# Design review: a minibinder against the gammaproteobacterial MmcQ-like protein

Target sequence: MNQKDVELFLLSQKAAESGLPFGPQALVFKVMGKMFAVVSQQEAVARVTLKGTPADVAFLVDEFAAIKPGYYMDKKHWMTISLSGEIDDGMLQDLIIRSYHLVVAKLKKSERDRLTQQE

Starting binder sequence: QKYLERPAEEYTPEELVEILKEELKELADDVPEVVEKAAAKDPDIIKQAYELAREDSEMAYYYLKMKANQ

In silico complex, binder last:
């Protein structure tokens, strides 16, 4: 998946929205106002920053050269994945889905209720 | 009374610093240091971080870390 493919898959998550709250260098993806992904570039390499459990983040950072602790985020719960080709499409999509659901799980009940009533 | 219900203009810069330290403290151990470093660079960074925190504390932390490292 290239950067455009990743952005489209992120937007395909239910009620996902994107914006540039920090300026043009980082495209932020939100569900009910809460960030679940950031797409950015460094030295022309696209990267996606995703939420994970502390155990998953620690394991993945150790196992994959393309995965590092999250840039500008808490390093226990966020990881930054370079779109270098090391991380296959199925794994990347799974990590995106996990990040989205971790964020949804922390929403207030009223926010979750509004989300489930969207078609 | 819920924190973050009022716009940044209703607070002094010193009040905003303390609000951010309290609201973001559970995100990371370095929150007090990051907030102080960003405030020392430009008080307007603190105003923007507060407005981001009204929506999502994680976005406020991202912005503060980014600005503290510039």

All structures and binding effects described here were predicted by computation, and none was measured.

## Helices 3 and 4 at the target's Pro21 and Phe22

The first variant, Gln48→Met in binder helix 3, left computed binding essentially unchanged. Both side chains only grazed the target's Pro21, although the binder's Asn69 picked up a contact with target Tyr72. The starting design remained the template, the base for further edits.

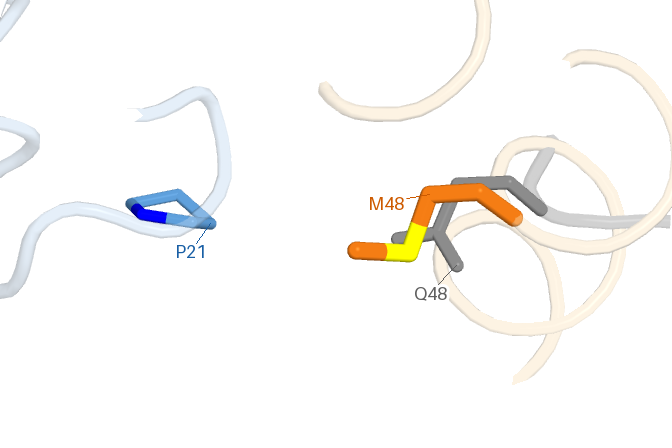
Gln48→Met beside target Pro21, with the old side chain in gray, the new one in orange and target residues in blue. These views use one predicted model apiece and draw its polar contacts as dashes; the text goes by what most predictions agree on, which may be fewer bonds.

Gln48→Lys with Leu52→Phe gave a predicted gain, and this variant became the template. Lys48 stayed at the fringe of target Pro21. Leu52 had rested on target Phe22, whereas Phe52 covered Pro21 too, as did the binder's Met59 now. An aromatic face suits proline and phenylalanine rings, which may explain the gain, though neither edit was tested alone.

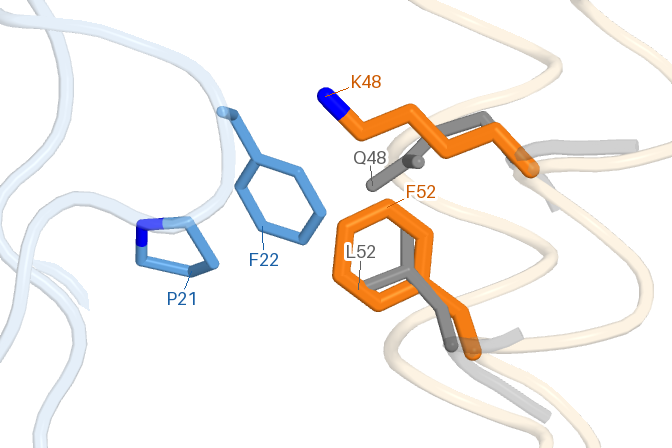
Leu52→Phe and Gln48→Lys beside target Pro21 and Phe22.

Met59→Phe, Tyr62→Met and Asn69→Ile, all in helix 4, brought a large predicted loss and were discarded. Phe59 added target Val28, Met62 exchanged target Ala26 for Met35, and Ile69 stayed on target Tyr72. The binder's Glu58 gained a salt bridge to target Lys51, but its Glu55 lost one to target Lys30, and its Phe52 left Pro21 and Phe22. The new side chains may have displaced helix 3.

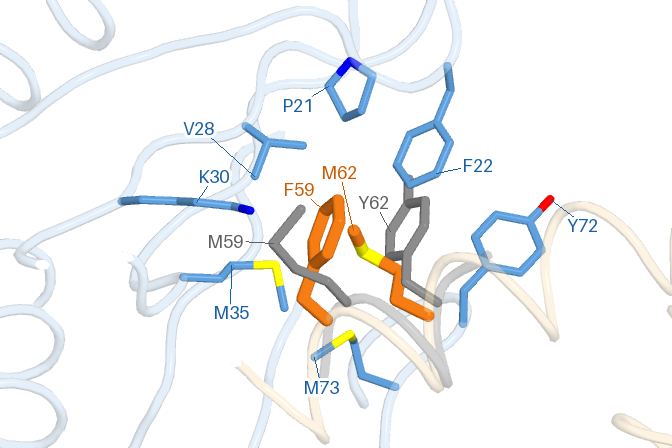
Tyr62→Met and Met59→Phe among target Pro21, Phe22, Val28, Met35, Tyr72 and Met73.

## An outer loop, the helix 4 face and the helix 1 rim

Glu10→Tyr was predicted to be tolerated, without benefit, and was not kept. Neither side chain at this binder loop position made lasting contact with the target.

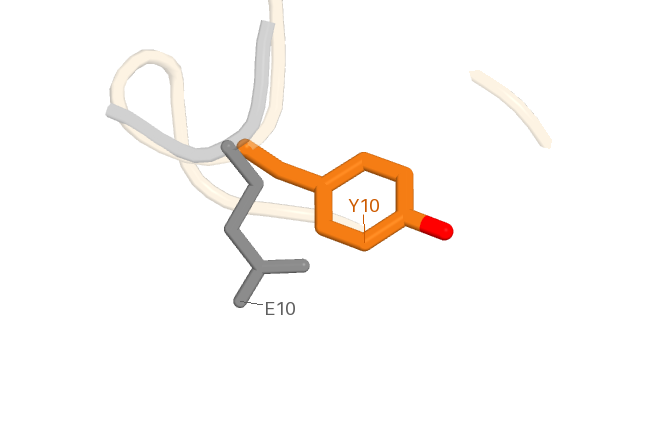
Glu10→Tyr, with no target residue near enough to be drawn.

With Met59→Ala, Tyr62→Phe and Tyr63→Phe, computed binding went down, so the template stood. Met59 had spanned the target's Pro21, Phe22, Lys30 and Met35, while alanine reached only Met35. Phe62 lacked the tyrosine's contact with target Ala26, and Phe63 still lay against target Phe22. Thinner packing was a likely cause, though no edit was isolated.

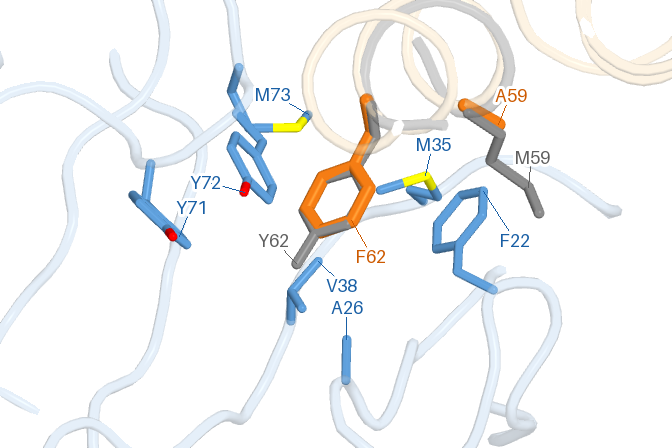
Tyr62→Phe and Met59→Ala among target Phe22, Ala26, Met35, Val38, Tyr72 and Met73.

Leu27→Trp in helix 1 was expected to reduce affinity sharply and was dropped. Both residues merely brushed target Asp74, but the binder's Glu58 came off target Met73 and paired with target Lys51. The bulky indole may have disturbed the neighbouring interface indirectly.

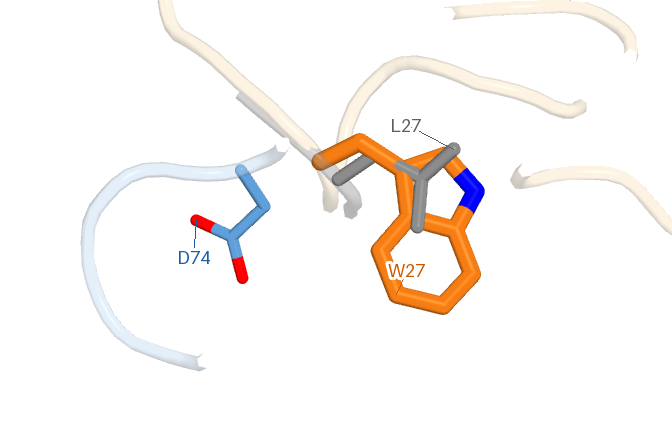
Leu27→Trp beside target Asp74.

## Around the target's Met73, Asp74 and Trp78

Combining Phe52→Met with Tyr61→Arg was predicted to be severely damaging, and neither edit was retained. Met52 still covered target Pro21 and Phe22. Tyr61 had lain against target Tyr72 and Met73, whereas arginine hydrogen-bonded to their backbone. Those bonds may have been a poor exchange for ring packing, since they must compete with water.

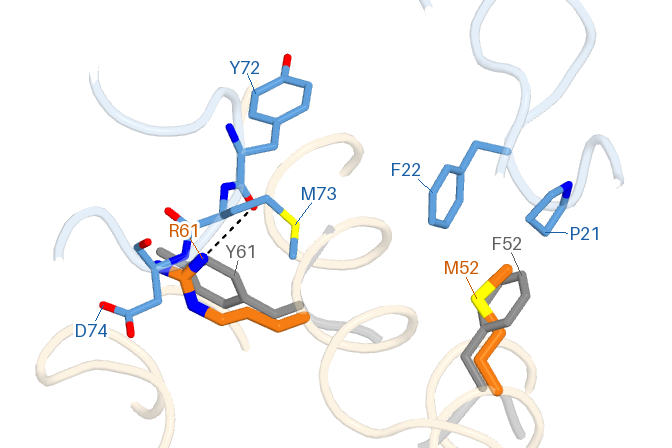
Tyr61→Arg and Phe52→Met with target Pro21, Phe22, Tyr72, Met73 and Asp74.

Glu58→Arg produced a large predicted loss and was set aside. Glutamate had nestled against target Met73 and Trp78 and hydrogen-bonded to the latter, despite the nearby negative charge of target Asp74. The variant could not be placed reliably on the target, so its contacts offered no explanation.

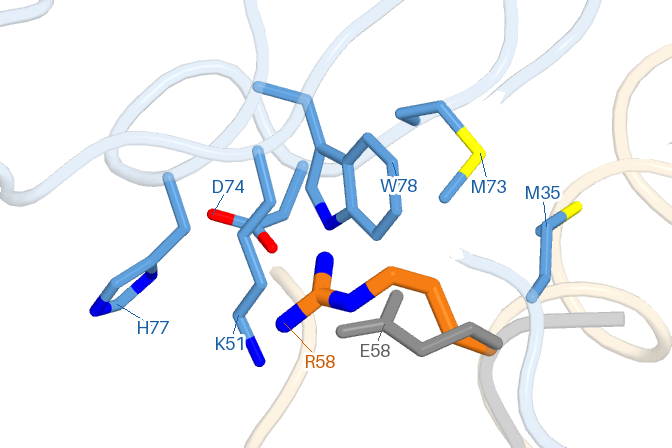
Glu58→Arg laid onto the template's pose, near target Lys51, Met73, Asp74 and Trp78.

Glu58→Leu also sent computed binding far down, leaving the template in place. Leucine touched target Met35 as well as Met73 and Trp78, but could not form the hydrogen bond, and the binder's Tyr61 lost contact with target Tyr72. This site appeared to need some polarity as well as packing.

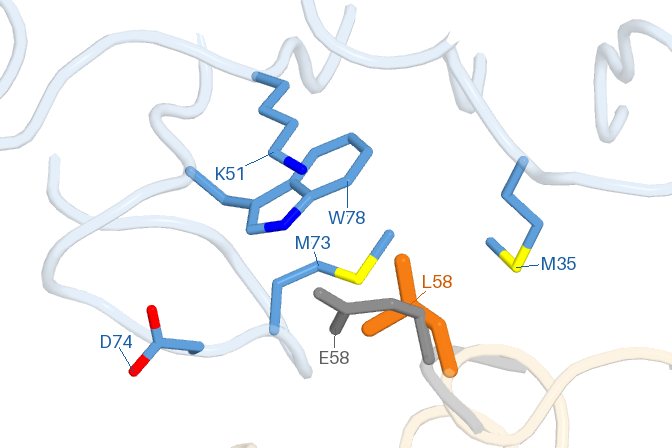
Glu58→Leu among target Met35, Lys51, Met73, Asp74 and Trp78.

Together, Phe52→Leu, Glu58→Asp and Asn69→Ser were predicted to be neutral and were not adopted. Leu52 gave up target Pro21, and Asp58 stayed on target Met73 and Trp78 without the hydrogen bond. Hydrogen bonds from binder Ser69 to target Tyr72, and from binder Lys48 to the Pro21 backbone, appeared instead. Opposing effects may have cancelled.

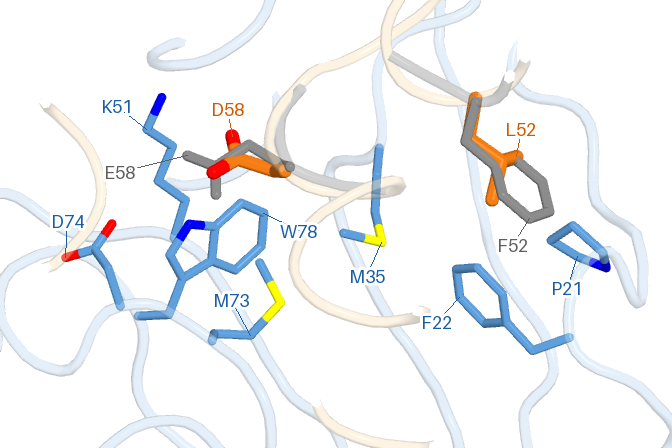
Glu58→Asp and Phe52→Leu with target Pro21, Phe22, Met73, Asp74 and Trp78.

The variant carrying Lys48→Arg, Asp56→Ser and Tyr61→Gln was expected to reduce affinity greatly and was discarded. Arg48 remained marginal. Asp56 had leaned on target Lys34 and hydrogen-bonded to the backbone of target Met35, but serine scarcely reached that strand. Gln61 traded target Tyr72 for Asp74, and the binder's Glu58 lost its bond to target Trp78. Either the loosened strand contact or the missing ring could have mattered.

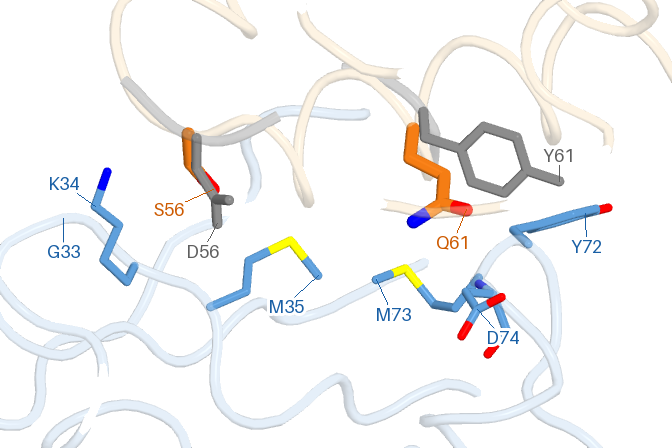
Tyr61→Gln and Asp56→Ser with target Gly33, Lys34, Met35, Tyr72, Met73 and Asp74.

After Glu58→His, computed binding held steady, and the template kept glutamate. Histidine preserved the packing against target Met73 and Trp78, shedding both the hydrogen bond and the like-charge approach to target Asp74. The bond thus seemed dispensable when the side chain was polar and of moderate size.

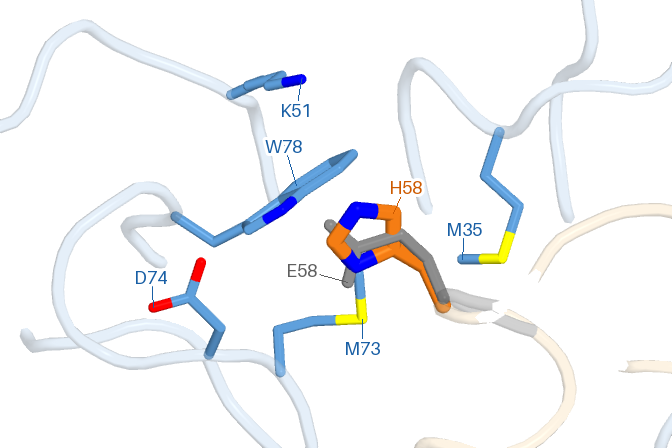
Glu58→His among target Met35, Lys51, Met73, Asp74 and Trp78.

Tyr61→Trp was predicted to be advantageous and entered the template. Tyrosine had touched target Tyr72 and Met73, while tryptophan settled on Met73 alone. The broader ring may have covered that methionine more fully, although the contacts themselves did not explain the gain.

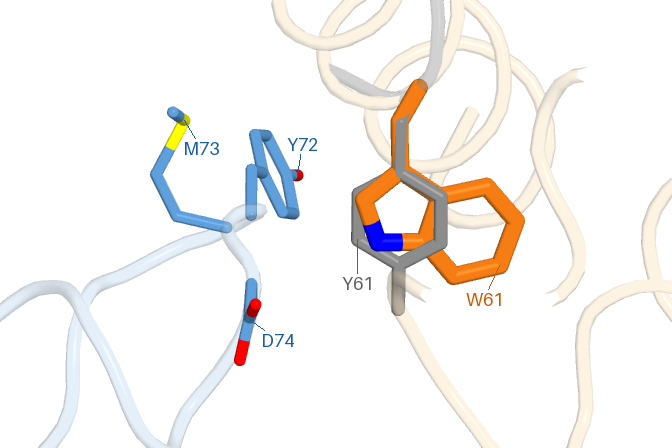
Tyr61→Trp beside target Tyr72, Met73 and Asp74.

## Along the target's Tyr71–Asp74 loop

Asn69→Ser made little difference to computed binding and was not carried forward. In this template asparagine already touched and hydrogen-bonded to target Tyr72, and serine did the same.

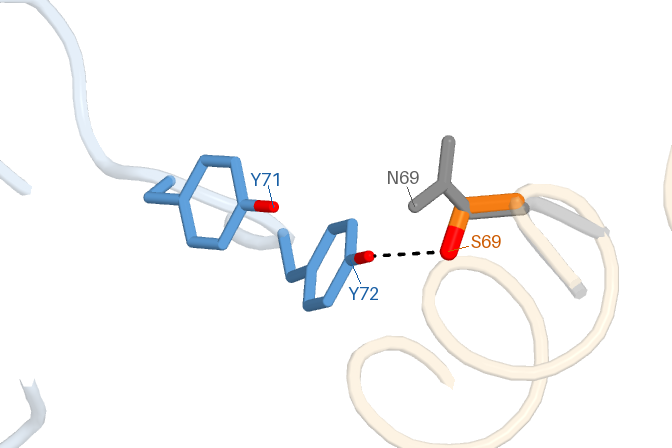
Asn69→Ser beside target Tyr71 and Tyr72.

Pairing Leu27→Lys with Tyr62→Ile led to a large predicted loss, and both were dropped. Lys27, like leucine, hardly met target Asp74. Ile62 kept target Phe22 and Met73 and added Met35, but lost Ala26, Val38 and Tyr72. A short, branched side chain probably could not fill the tyrosine's space, though the lysine may also have contributed.

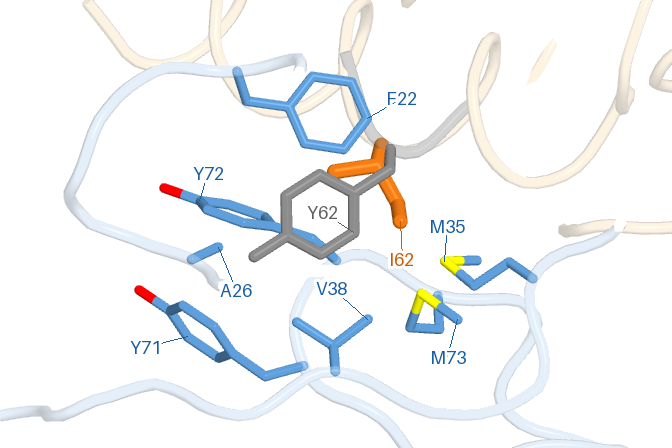
Tyr62→Ile among target Phe22, Ala26, Met35, Val38, Tyr72 and Met73.

Lys2→Gln with Tyr62→Trp was predicted to be damaging, so the template was unchanged. Binder position 2 had no persistent target contact either way. Trp62 kept most of the tyrosine's partners but exchanged target Ala26 for Tyr71, suggesting that the larger ring fitted less well.

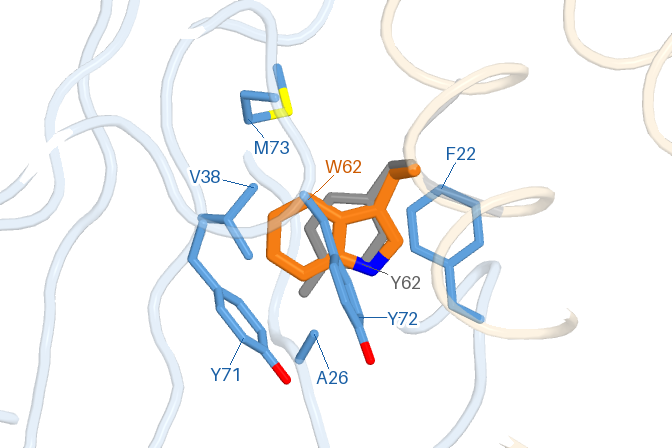
Tyr62→Trp among target Phe22, Ala26, Val38, Tyr71, Tyr72 and Met73.

With Glu26→Gly, Ala39→Tyr and Glu58→Asp, computed binding went up, and all three edits were kept. Binder position 26 only skimmed target Asp74 before and after, and position 39 never steadily met the target. Asp58 held target Met73 and Trp78, without the hydrogen bond but no longer close to Asp74. Less charge repulsion may have helped, but aspartate had also appeared in a neutral variant and could not be credited alone.

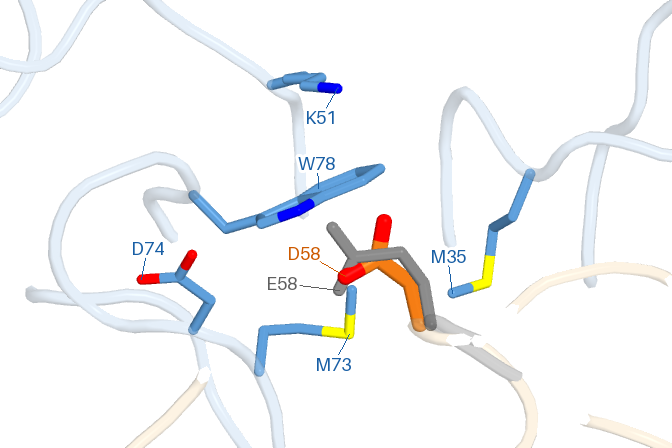
Glu58→Asp among target Met35, Lys51, Met73, Asp74 and Trp78.

## The interface as a whole

The best design carried Glu26→Gly, Ala39→Tyr, Gln48→Lys, Leu52→Phe, Glu58→Asp and Tyr61→Trp. It showed a large predicted gain over the start, with a confidently modelled interface.

Final binder sequence: QKYLERPAEEYTPEELVEILKEELKGLADDVPEVVEKAYAKDPDIIKKAYEFAREDSDMAWYYLKMKANQ

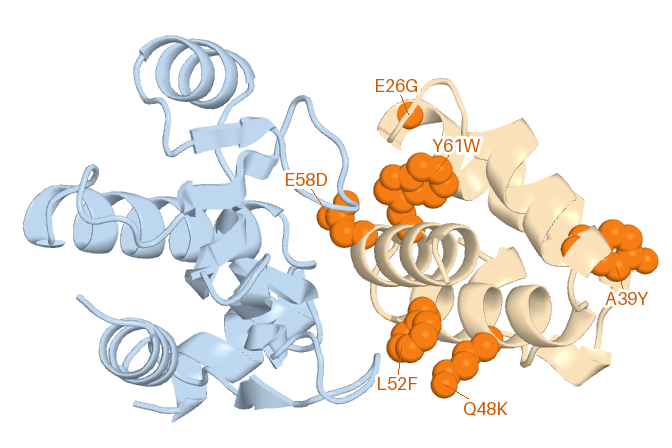
The final complex, with the target in pale blue, the binder in pale orange and side chains that differ from the start as orange spheres.

The predictions favored aromatic and hydrophobic cover over the target's Pro21, Phe22, Val38, Tyr72 and Met73. On the binder, that meant phenylalanine at 52, a long, flexible methionine at 59, tyrosine at 62 and tryptophan at 61, the only edit to give a predicted gain by itself. The binder's Tyr63, Lys65 and Met66 completed this face. Every variant replacing Tyr62 lost target Ala26 and had lower computed binding, though each carried other edits.

The favored designs also kept polar anchors: binder Glu55 paired with target Lys30, binder Asp56 bonded to the target's Met35 backbone, and a modestly sized polar residue at 58 lay against target Trp78. Asparagine or serine served at binder position 69. The predictions argued most directly against arginine or leucine at 58 and tryptophan at 27 and, from combined edits only, against replacing Met59, shortening Asp56 or removing the ring at 61.